Mutating a nanobody against a Comamonas YcxB family protein

The target is a YcxB family protein from Comamonas.

Target sequence: MSQARMTALSYQITEAQFIAAQRLHVSFKSPAQKLLRLMTCALSLFIIASSLYKGPYWFALAGLLGLIYPWITWTLTQLPQLLDTYRNTPALHEQFHAELRDGQLLTGPDSEGRLPWDHIIAWAEDEHSLLLYLQPQYFLIFPKEAAPGSQFITPLREQLIKNSIQKRC

Starting nanobody, numbered sequentially rather than by an antibody scheme: QVKLEESGGGLVQAGGSLRLSCAASGSTDGIILMGWFRQAPGKEREFVADIMILTGRLYYADSVKGRFTIYRDNYKNTVYLQMNSLKPEDTAVYYCNAMLRYTTSRYWGQGTQVTVSS

The two are predicted to dock like this:
């Protein structure tokens, strides 16, 4: 088999893959955000316990909302905005190409554009995708479903590690 | 779609200077990286310089560091490449490119010829 077919990826990003990549991106929380969430959860649990013990029982609902509000805000605000972004950005629906050749990442049709490793400041990965960060809020999406058997993703990960590019936690 | 239009190429003697410009038009909101590649006859396209659009971070190939300067016009979607101390080996077709966020798509201009005579 041709080595180029095992190290090259040609793909489209589906709506589901875009949402999955964005969910990975927003999952990285600062220490301050983690502390705020912990404090909010602790307060919410205290309100629930106090309401059930002495009343008024209506405050238990407020405590419950404090526990689940991130899920509510994701579902009602963030997800619709991400869907609108995907649907109104025609460039996201194009066929994309990437190739690893001789330790270099090549992009675009016919592998015409080299992306030097010093442009990449970080990377992240979950079960659905690998993200390459060019800036803290701007990243490229490599869906794992587009790469049979992880043959592109595994060499890419190895090159990222070899070049000492930081993985986001 | 993004459309890129280069200008400023031409013939210059060794040691001279040229300034290339690249204007982006169309749906430019997603552009994160603009820059220049060049291709000499019979060779692969090679990276010259890039600028990160929002942060202004600059990147140069080793062969052009200290001689070429890339910069951006804040009021236009235009990126410039100032080429100083030109050498005959800088002779190539210079292509503007833009990369969009989320994808590996690249958009290319038509190219502008730069010829450096000795």
């Amino acid at each position: 088999m041709s080595q180029a077919r095992m190290t090259a990826l040609s793909y489209q990003i589906t709506e589901a893959q875009f949402i999955a990549a964005q969910r990975l991106h927003v999952s990285f929380k600062s220490p301050a955000q983690k502390l705020l969430r912990l404090m909010t959860c602790a307060l919410s649990l205290f309100i629930i316990a106090s309401s059930l013990y002495k009343g008024p029982y209506w405050f238990a609902l407020a405590g419950l909302l404090g526990l689940i509000y991130p899920w509510i805000t994701w579902t009602l605000t963030q997800l619709p905005q991400l869907l609108d972004t995907y649907r109104n950005t025609p460039a996201l629906h194009e066929q994309f190409h990437a190739e690893l050749r001789d330790g270099q990442l090549l992009t675009g049709p016919d592998s015409e554009g080299r992306l030097p490793w010093d442009h990449i400041i970080a990377w992240a990965e979950d079960e659905h995708s690998l993200l390459l960060y060019l800036q803290p809020q701007y990243f490229l999406i490599f869906p794992k479903e587009a790469a049979p058997g992880s043959q592109f993703i595994t060499p890419l990960r190895e090159q990222l590690i070899k070049n000492s590019i930081q993985k986001r936690c | 779609q993004v459309k890129l239009e280069e200008s400023g190429g031409g013939l210059v003697q060794a040691g001279g200077s040229l300034r290339l410009s690249c204007a982006a038009s169309g749906s430019t909101d997603g552009i994160i990286l603009m820059g220049w590649f060049r291709q000499a006859p019979g060779k692969e396209r090679e990276f010259v310089a890039d600028i990160m659009i929002l942060t202004g971070r600059l990147y140069y190939a080793d062969s052009v560091k200290g001689r070429f300067t890339i910069y951006r016009d804040n009021y236009k979607n235009t990126v410039y490449l100032q080429m100083n101390s030109l050498k005959p080996e800088d002779t190539a077709v210079y292509y503007c490119n833009a990369m969009l966020r989320y994808t590996t798509s690249r958009y290319w201009g038509q190219g502008t010829q730069v010829t450096v005579s000795s």

Every structure and binding outcome here comes from a computed prediction of the interface, not from a measurement.

1. What does Y102V do in the nanobody's CDR3 loop? Prediction: The candidate scores far below the starting design, which remains the current lead. Binder Tyr102 lies against target Phe18, Leu92, Phe139 and Ile141, pairs its backbone with the last two, and hydrogen-bonds to Gln22. Valine is probably too small for this hydrophobic patch, and no reliable binding mode emerges.

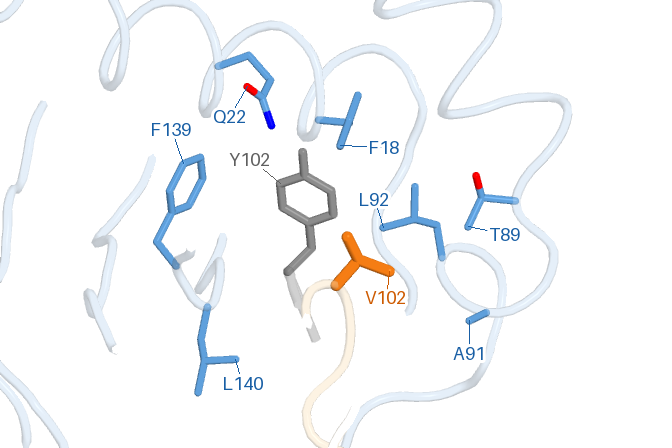
Y102V, with the old side chain gray, the new one orange and target residues, including Phe18, Gln22 and Leu92, blue. Dashes in these pictures mark polar contacts in a single prediction; the description keeps to bonds found in a majority of the models.

2. How does Y59R+Y102F+S105T fare? Prediction: The modelled interaction gets much weaker, and the nanobody's placement becomes uncertain. In the current lead, CDR2's Tyr59 rests against target Asp118 and His119, and Ser105 meets target Phe96. Phenylalanine keeps a ring at 102 without the hydroxyl, but any of the three mutations could be responsible.

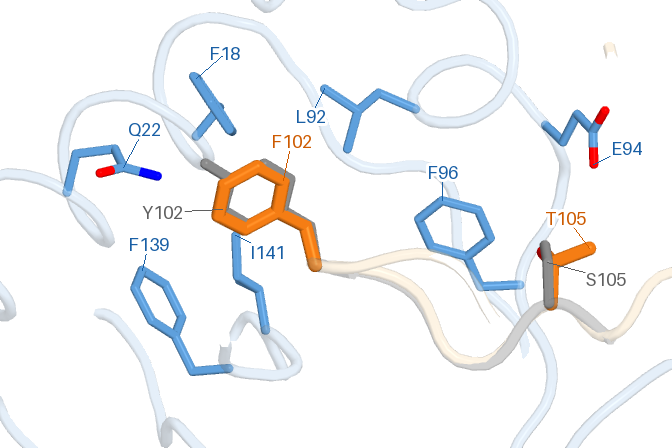
Y102F and S105T near target Phe18, Gln22 and Phe96.

3. What about Y59S+Y102R+T103F? Prediction: Predicted affinity decreases sharply, with no convincing docked arrangement. The binder gives up both tyrosine rings, while a bulky ring replaces Thr103 beside target Leu92 and Phe96. Lost packing, buried charge and crowding are all plausible causes.

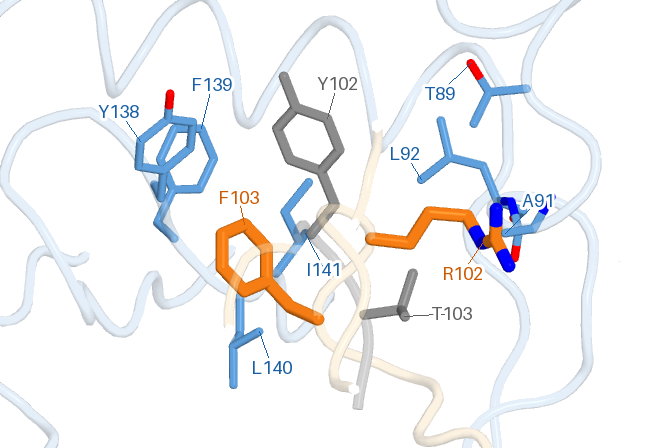
Y102R and T103F overlaid on the earlier pose, near target Leu92, Phe139 and Ile141.

4. What happens with Y102R alone? Prediction: It is predicted to destabilize the complex severely, again leaving no dependable pose. Arginine is large, but its charge probably suits the patch around target Phe18 and Leu92 poorly. This mutation would be enough to account for candidate 3.

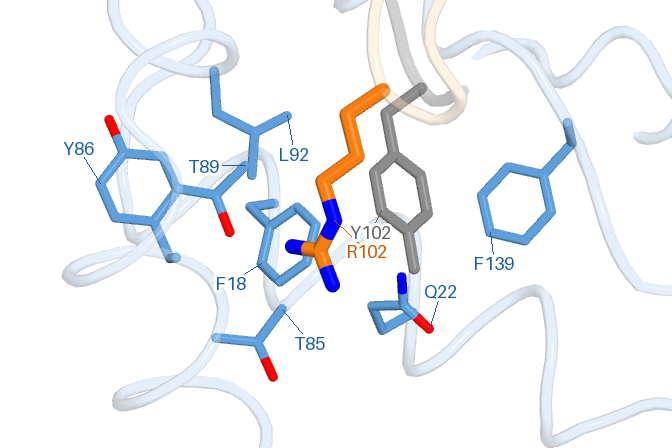
Y102R overlaid on the earlier pose, near target Phe18, Gln22 and Leu92.

5. Where does L54M+R101V+R106S land? Prediction: It scores about level with the current lead and is not kept. Binder Met54 and Val101 still meet target Tyr138, and Met54 also reaches Gln135. Ser106 loses the arginine's hydrogen bonds to target Thr107 and the Arg114 backbone, suggesting these are dispensable in this combination.

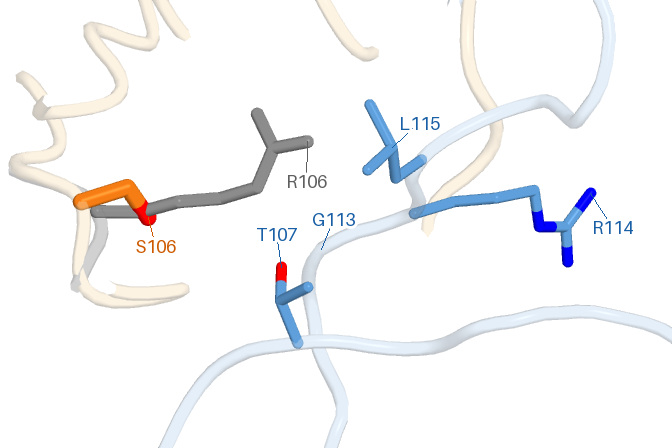
R106S beside target Thr107, Gly113 and Arg114.

6. What follows from D50Q+Y107V? Prediction: Predicted binding is far weaker, and the complex cannot be modelled with confidence. In the current lead, CDR2's Asp50 hydrogen-bonds to target His119, and CDR3's Tyr107 to target Glu94. Glutamine changes charge and reach, while valine has no hydroxyl to offer; either could matter.

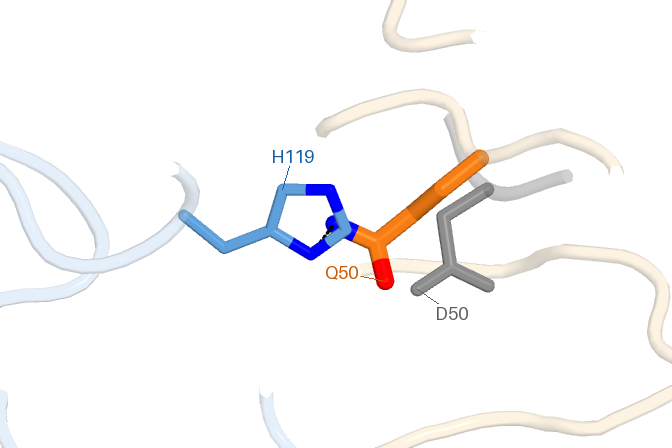
D50Q beside target His119.

7. How does Y102G+T103S+S105G compare? Prediction: It scores far below the current lead, with no trustworthy placement. The mutations remove or shorten side chains facing target Phe18, Leu92 and Phe96. The glycines may also loosen the stretch of CDR3 that pairs with the target's backbone.

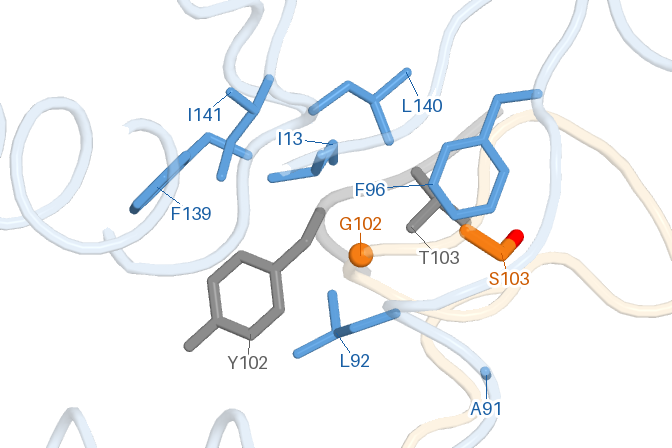
Y102G and T103S overlaid on the earlier pose, near target Leu92, Phe96 and Phe139.

8. What does Y59N+S105K+R106K change? Prediction: The modelled interaction gets much weaker, and its geometry is unresolved even with Tyr102 intact. Asparagine removes the ring beside target His119, and lysine at 106 offers fewer hydrogen-bond donors than arginine. Neither effect can be separated from that of the new charge at 105.

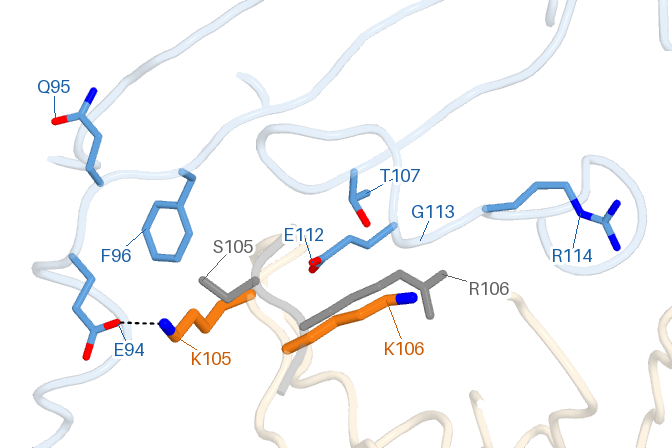
S105K and R106K near target Glu94, Phe96 and Thr107.

9. What about Y102W+S105R? Prediction: Predicted affinity increases, and this candidate becomes the current lead. Binder Trp102 keeps the tyrosine's hydrophobic partners and backbone pairing, loses the hydrogen bond to target Gln22, and reaches Thr85. Binder Arg105 stays against target Phe96 and adds a salt bridge to Glu94. The broader ring, the charge pairing or both may help.

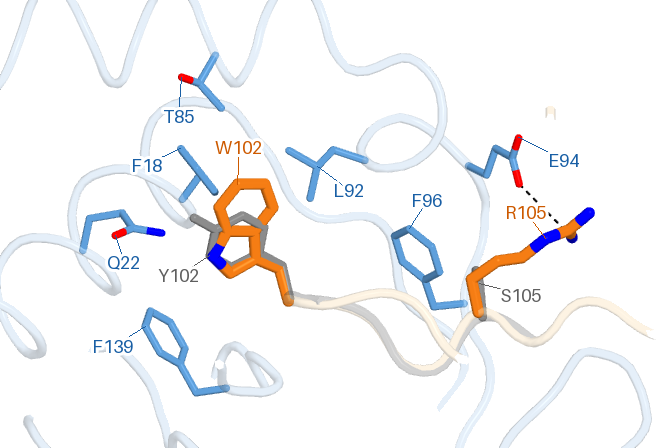
Y102W and S105R near target Phe18, Thr85, Glu94 and Phe96.

10. How does T55P+Y59F fare in CDR2? Prediction: Predicted binding is essentially unchanged, so the current lead stays. Binder Phe59 meets target Asp118 and His119 as tyrosine does, suggesting the hydroxyl contributes little. Pro55 only grazes target Gln135, but binder Leu54 gains a backbone hydrogen bond to that residue.

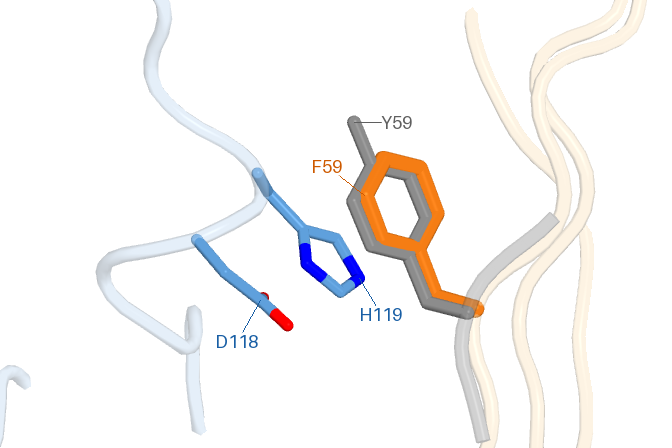
Y59F beside target Asp118 and His119.

11. What does L33W do in CDR1? Prediction: It scores far below the current lead and is set aside. Tryptophan contacts target His119, as leucine does, without gaining partners. Meanwhile binder Met52, Thr55 and Met99 lose contact with target His119, Gln135 and Thr107, respectively. In this setting, the larger ring may disturb its neighbors.

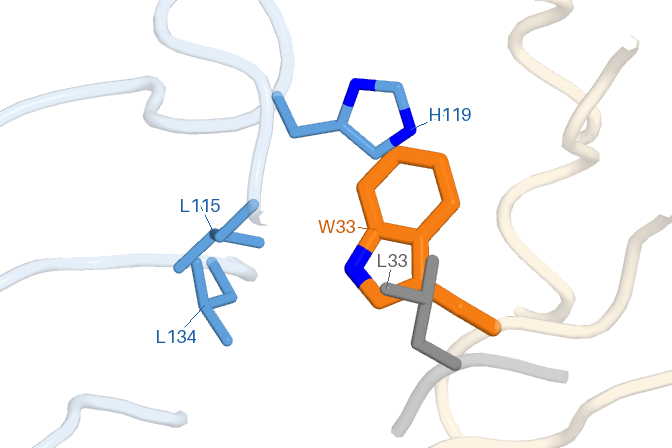
L33W near target Leu115, His119 and Leu134.

12. What happens with R105G+Y107N? Prediction: Predicted binding is weaker, and the pair is dropped. Binder Gly105 loses the salt bridge to target Glu94 and most of the contact with Phe96. Asn107 gives up the tyrosine's faint touch on target Ala91 and Glu94. A new hydrogen bond from binder Thr104 to target Tyr11 apparently does not compensate.

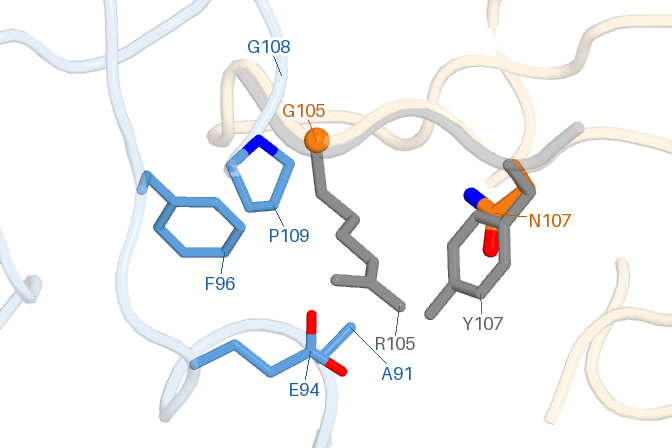
R105G and Y107N near target Ala91, Glu94 and Phe96.

13. Where does D29S land? Prediction: Predicted affinity holds about steady, and the mutation is not carried forward. Neither aspartate nor serine at this CDR1 position makes lasting contact with the target, which probably explains why removing the charge matters so little.

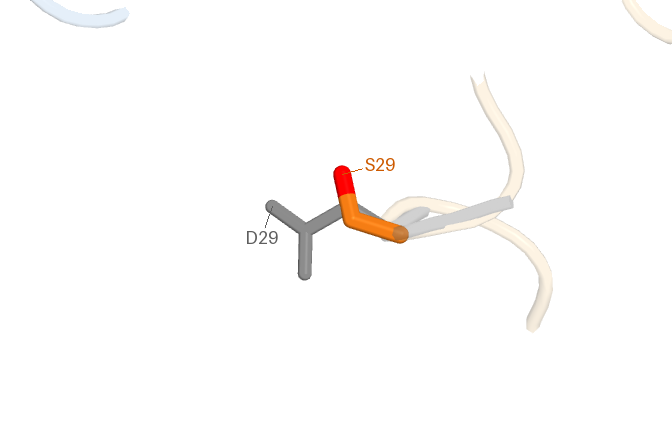
D29S, with no target residue close enough to draw.

14. How does W102E+R105D compare? Prediction: The pair is predicted to destabilize the complex greatly, leaving no credible binding mode. In the current lead's geometry, Glu102 would put a charge into the target's hydrophobic patch, and Asp105 would face the like-charged target Glu94. Both look unfavorable.

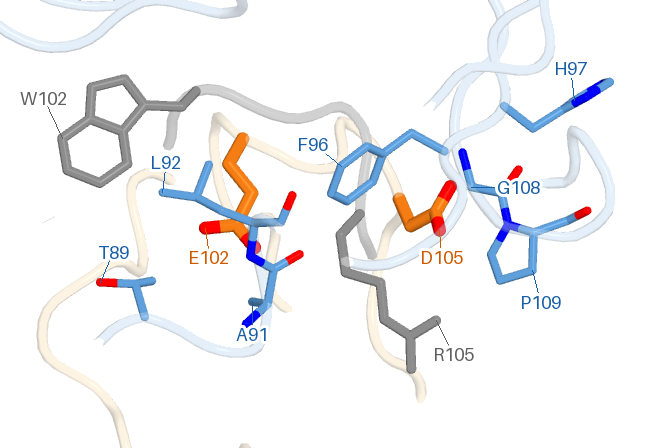
W102E and R105D overlaid on the earlier pose, near target Leu92 and Phe96.

15. What follows from R105D+Y107F? Prediction: The modelled interaction gets much weaker, and the nanobody has no well-defined position despite retaining Trp102. Repulsion between binder Asp105 and target Glu94 is a plausible cause, since Tyr107 only brushes the target in the current lead. Losing its hydroxyl could still contribute.

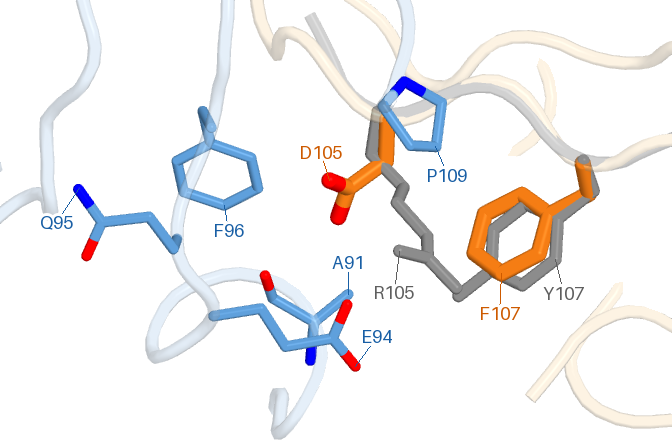
R105D and Y107F overlaid on the earlier pose, near target Ala91, Glu94 and Phe96.

16. What does I32V+L33W+R106Q change? Prediction: It scores above the current lead and replaces it. Binder Val32 preserves the contacts with target Leu134, Gln135 and Tyr138, while Trp33 now reaches target Leu115 and Leu134 as well as His119. Gln106 keeps the arginine's hydrogen bonds but sheds its packing. Elsewhere some packing is lost, but framework Glu44 gains a salt bridge to target Arg114, and binder Leu54 and Thr55 gain backbone hydrogen bonds to target Gln135. Given candidate 11, tryptophan's effect seems to depend on its companions; perhaps the smaller Val32 lets it settle.

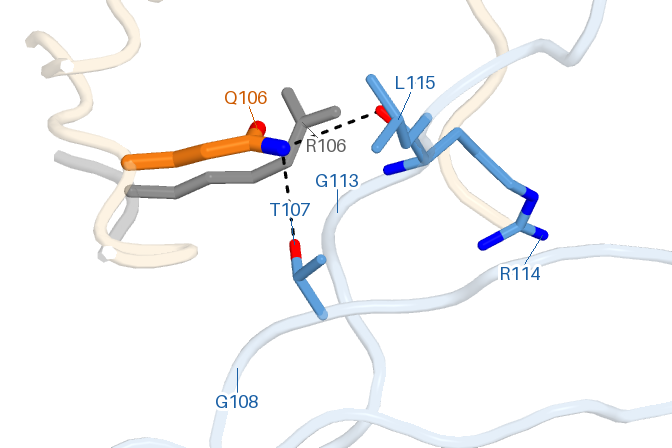
R106Q beside target Thr107, Gly113 and Arg114.

17. What about V32L+I53E? Prediction: Predicted affinity decreases steeply, so the current lead stands. Binder Leu32 still meets target Leu134 and Tyr138 but loses the backbone hydrogen bond to Gln135, and the charged Glu53 in CDR2 finds no stable partner. The nanobody shifts, and its Glu44 salt bridge to target Arg114 disappears. Either mutation could drive that movement.

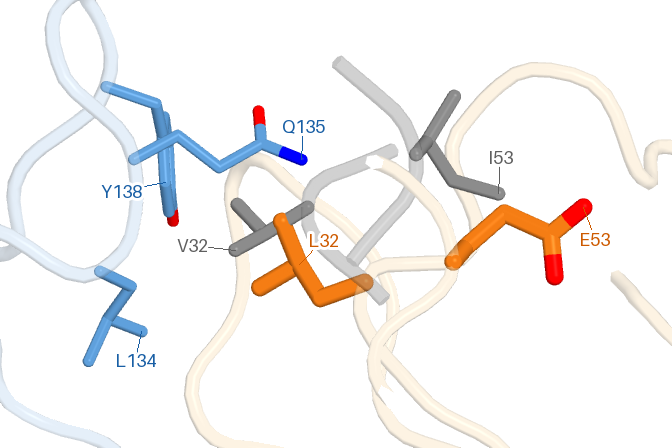
V32L and I53E near target Leu134, Gln135 and Tyr138.

18. What does M99L do in CDR3? Prediction: Predicted binding is stronger, making this candidate the current lead. Leucine lies against target Leu140 just as methionine does, and binder Gln106 loses its hydrogen bond to the target's Arg114 backbone. These contacts do not explain the gain, though a less flexible side chain may be easier to hold in place.

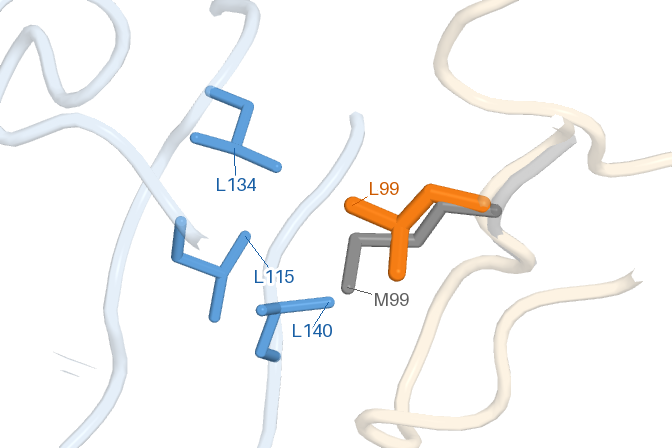
M99L near target Leu115, Leu134 and Leu140.

The best design overall is candidate 18, carrying I32V+L33W+M99L+Y102W+S105R+R106Q. It scores far above the starting nanobody, and its interface is predicted with confidence.

Final sequence: QVKLEESGGGLVQAGGSLRLSCAASGSTDGIVWMGWFRQAPGKEREFVADIMILTGRLYYADSVKGRFTIYRDNYKNTVYLQMNSLKPEDTAVYYCNALLRWTTRQYWGQGTQVTVSS

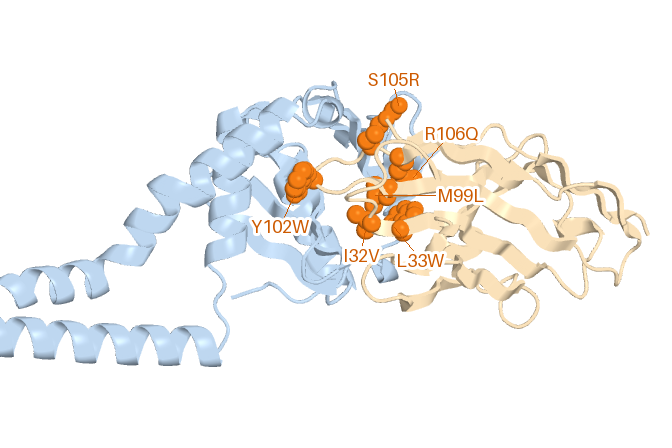
The final complex, with the target pale blue, the binder pale orange and side chains that differ from the start as orange spheres.

Against this target, the predictions favor a large aromatic residue at binder position 102, covering the target's Phe18 and Leu92 patch while its backbone pairs with Phe139 and Ile141. Tryptophan there does best alongside Arg105, which complements target Glu94. Leucine is preferred to methionine at 99, against target Leu140.

Around target His119 and Leu134, the predictions favor binder Trp33 when it comes with Val32 and Gln106, but not alone. The best design also retains Asp50, a ring at 59 and backbone hydrogen bonds to target Gln135, though their separate contributions are untested. Position 29 tolerates serine, and 54, 101 and 106 tolerate a joint change.

The predictions argue against small or charged residues at 102 and, on evidence from combined mutations only, against aspartate or glycine at 105 and Leu32 paired with Glu53.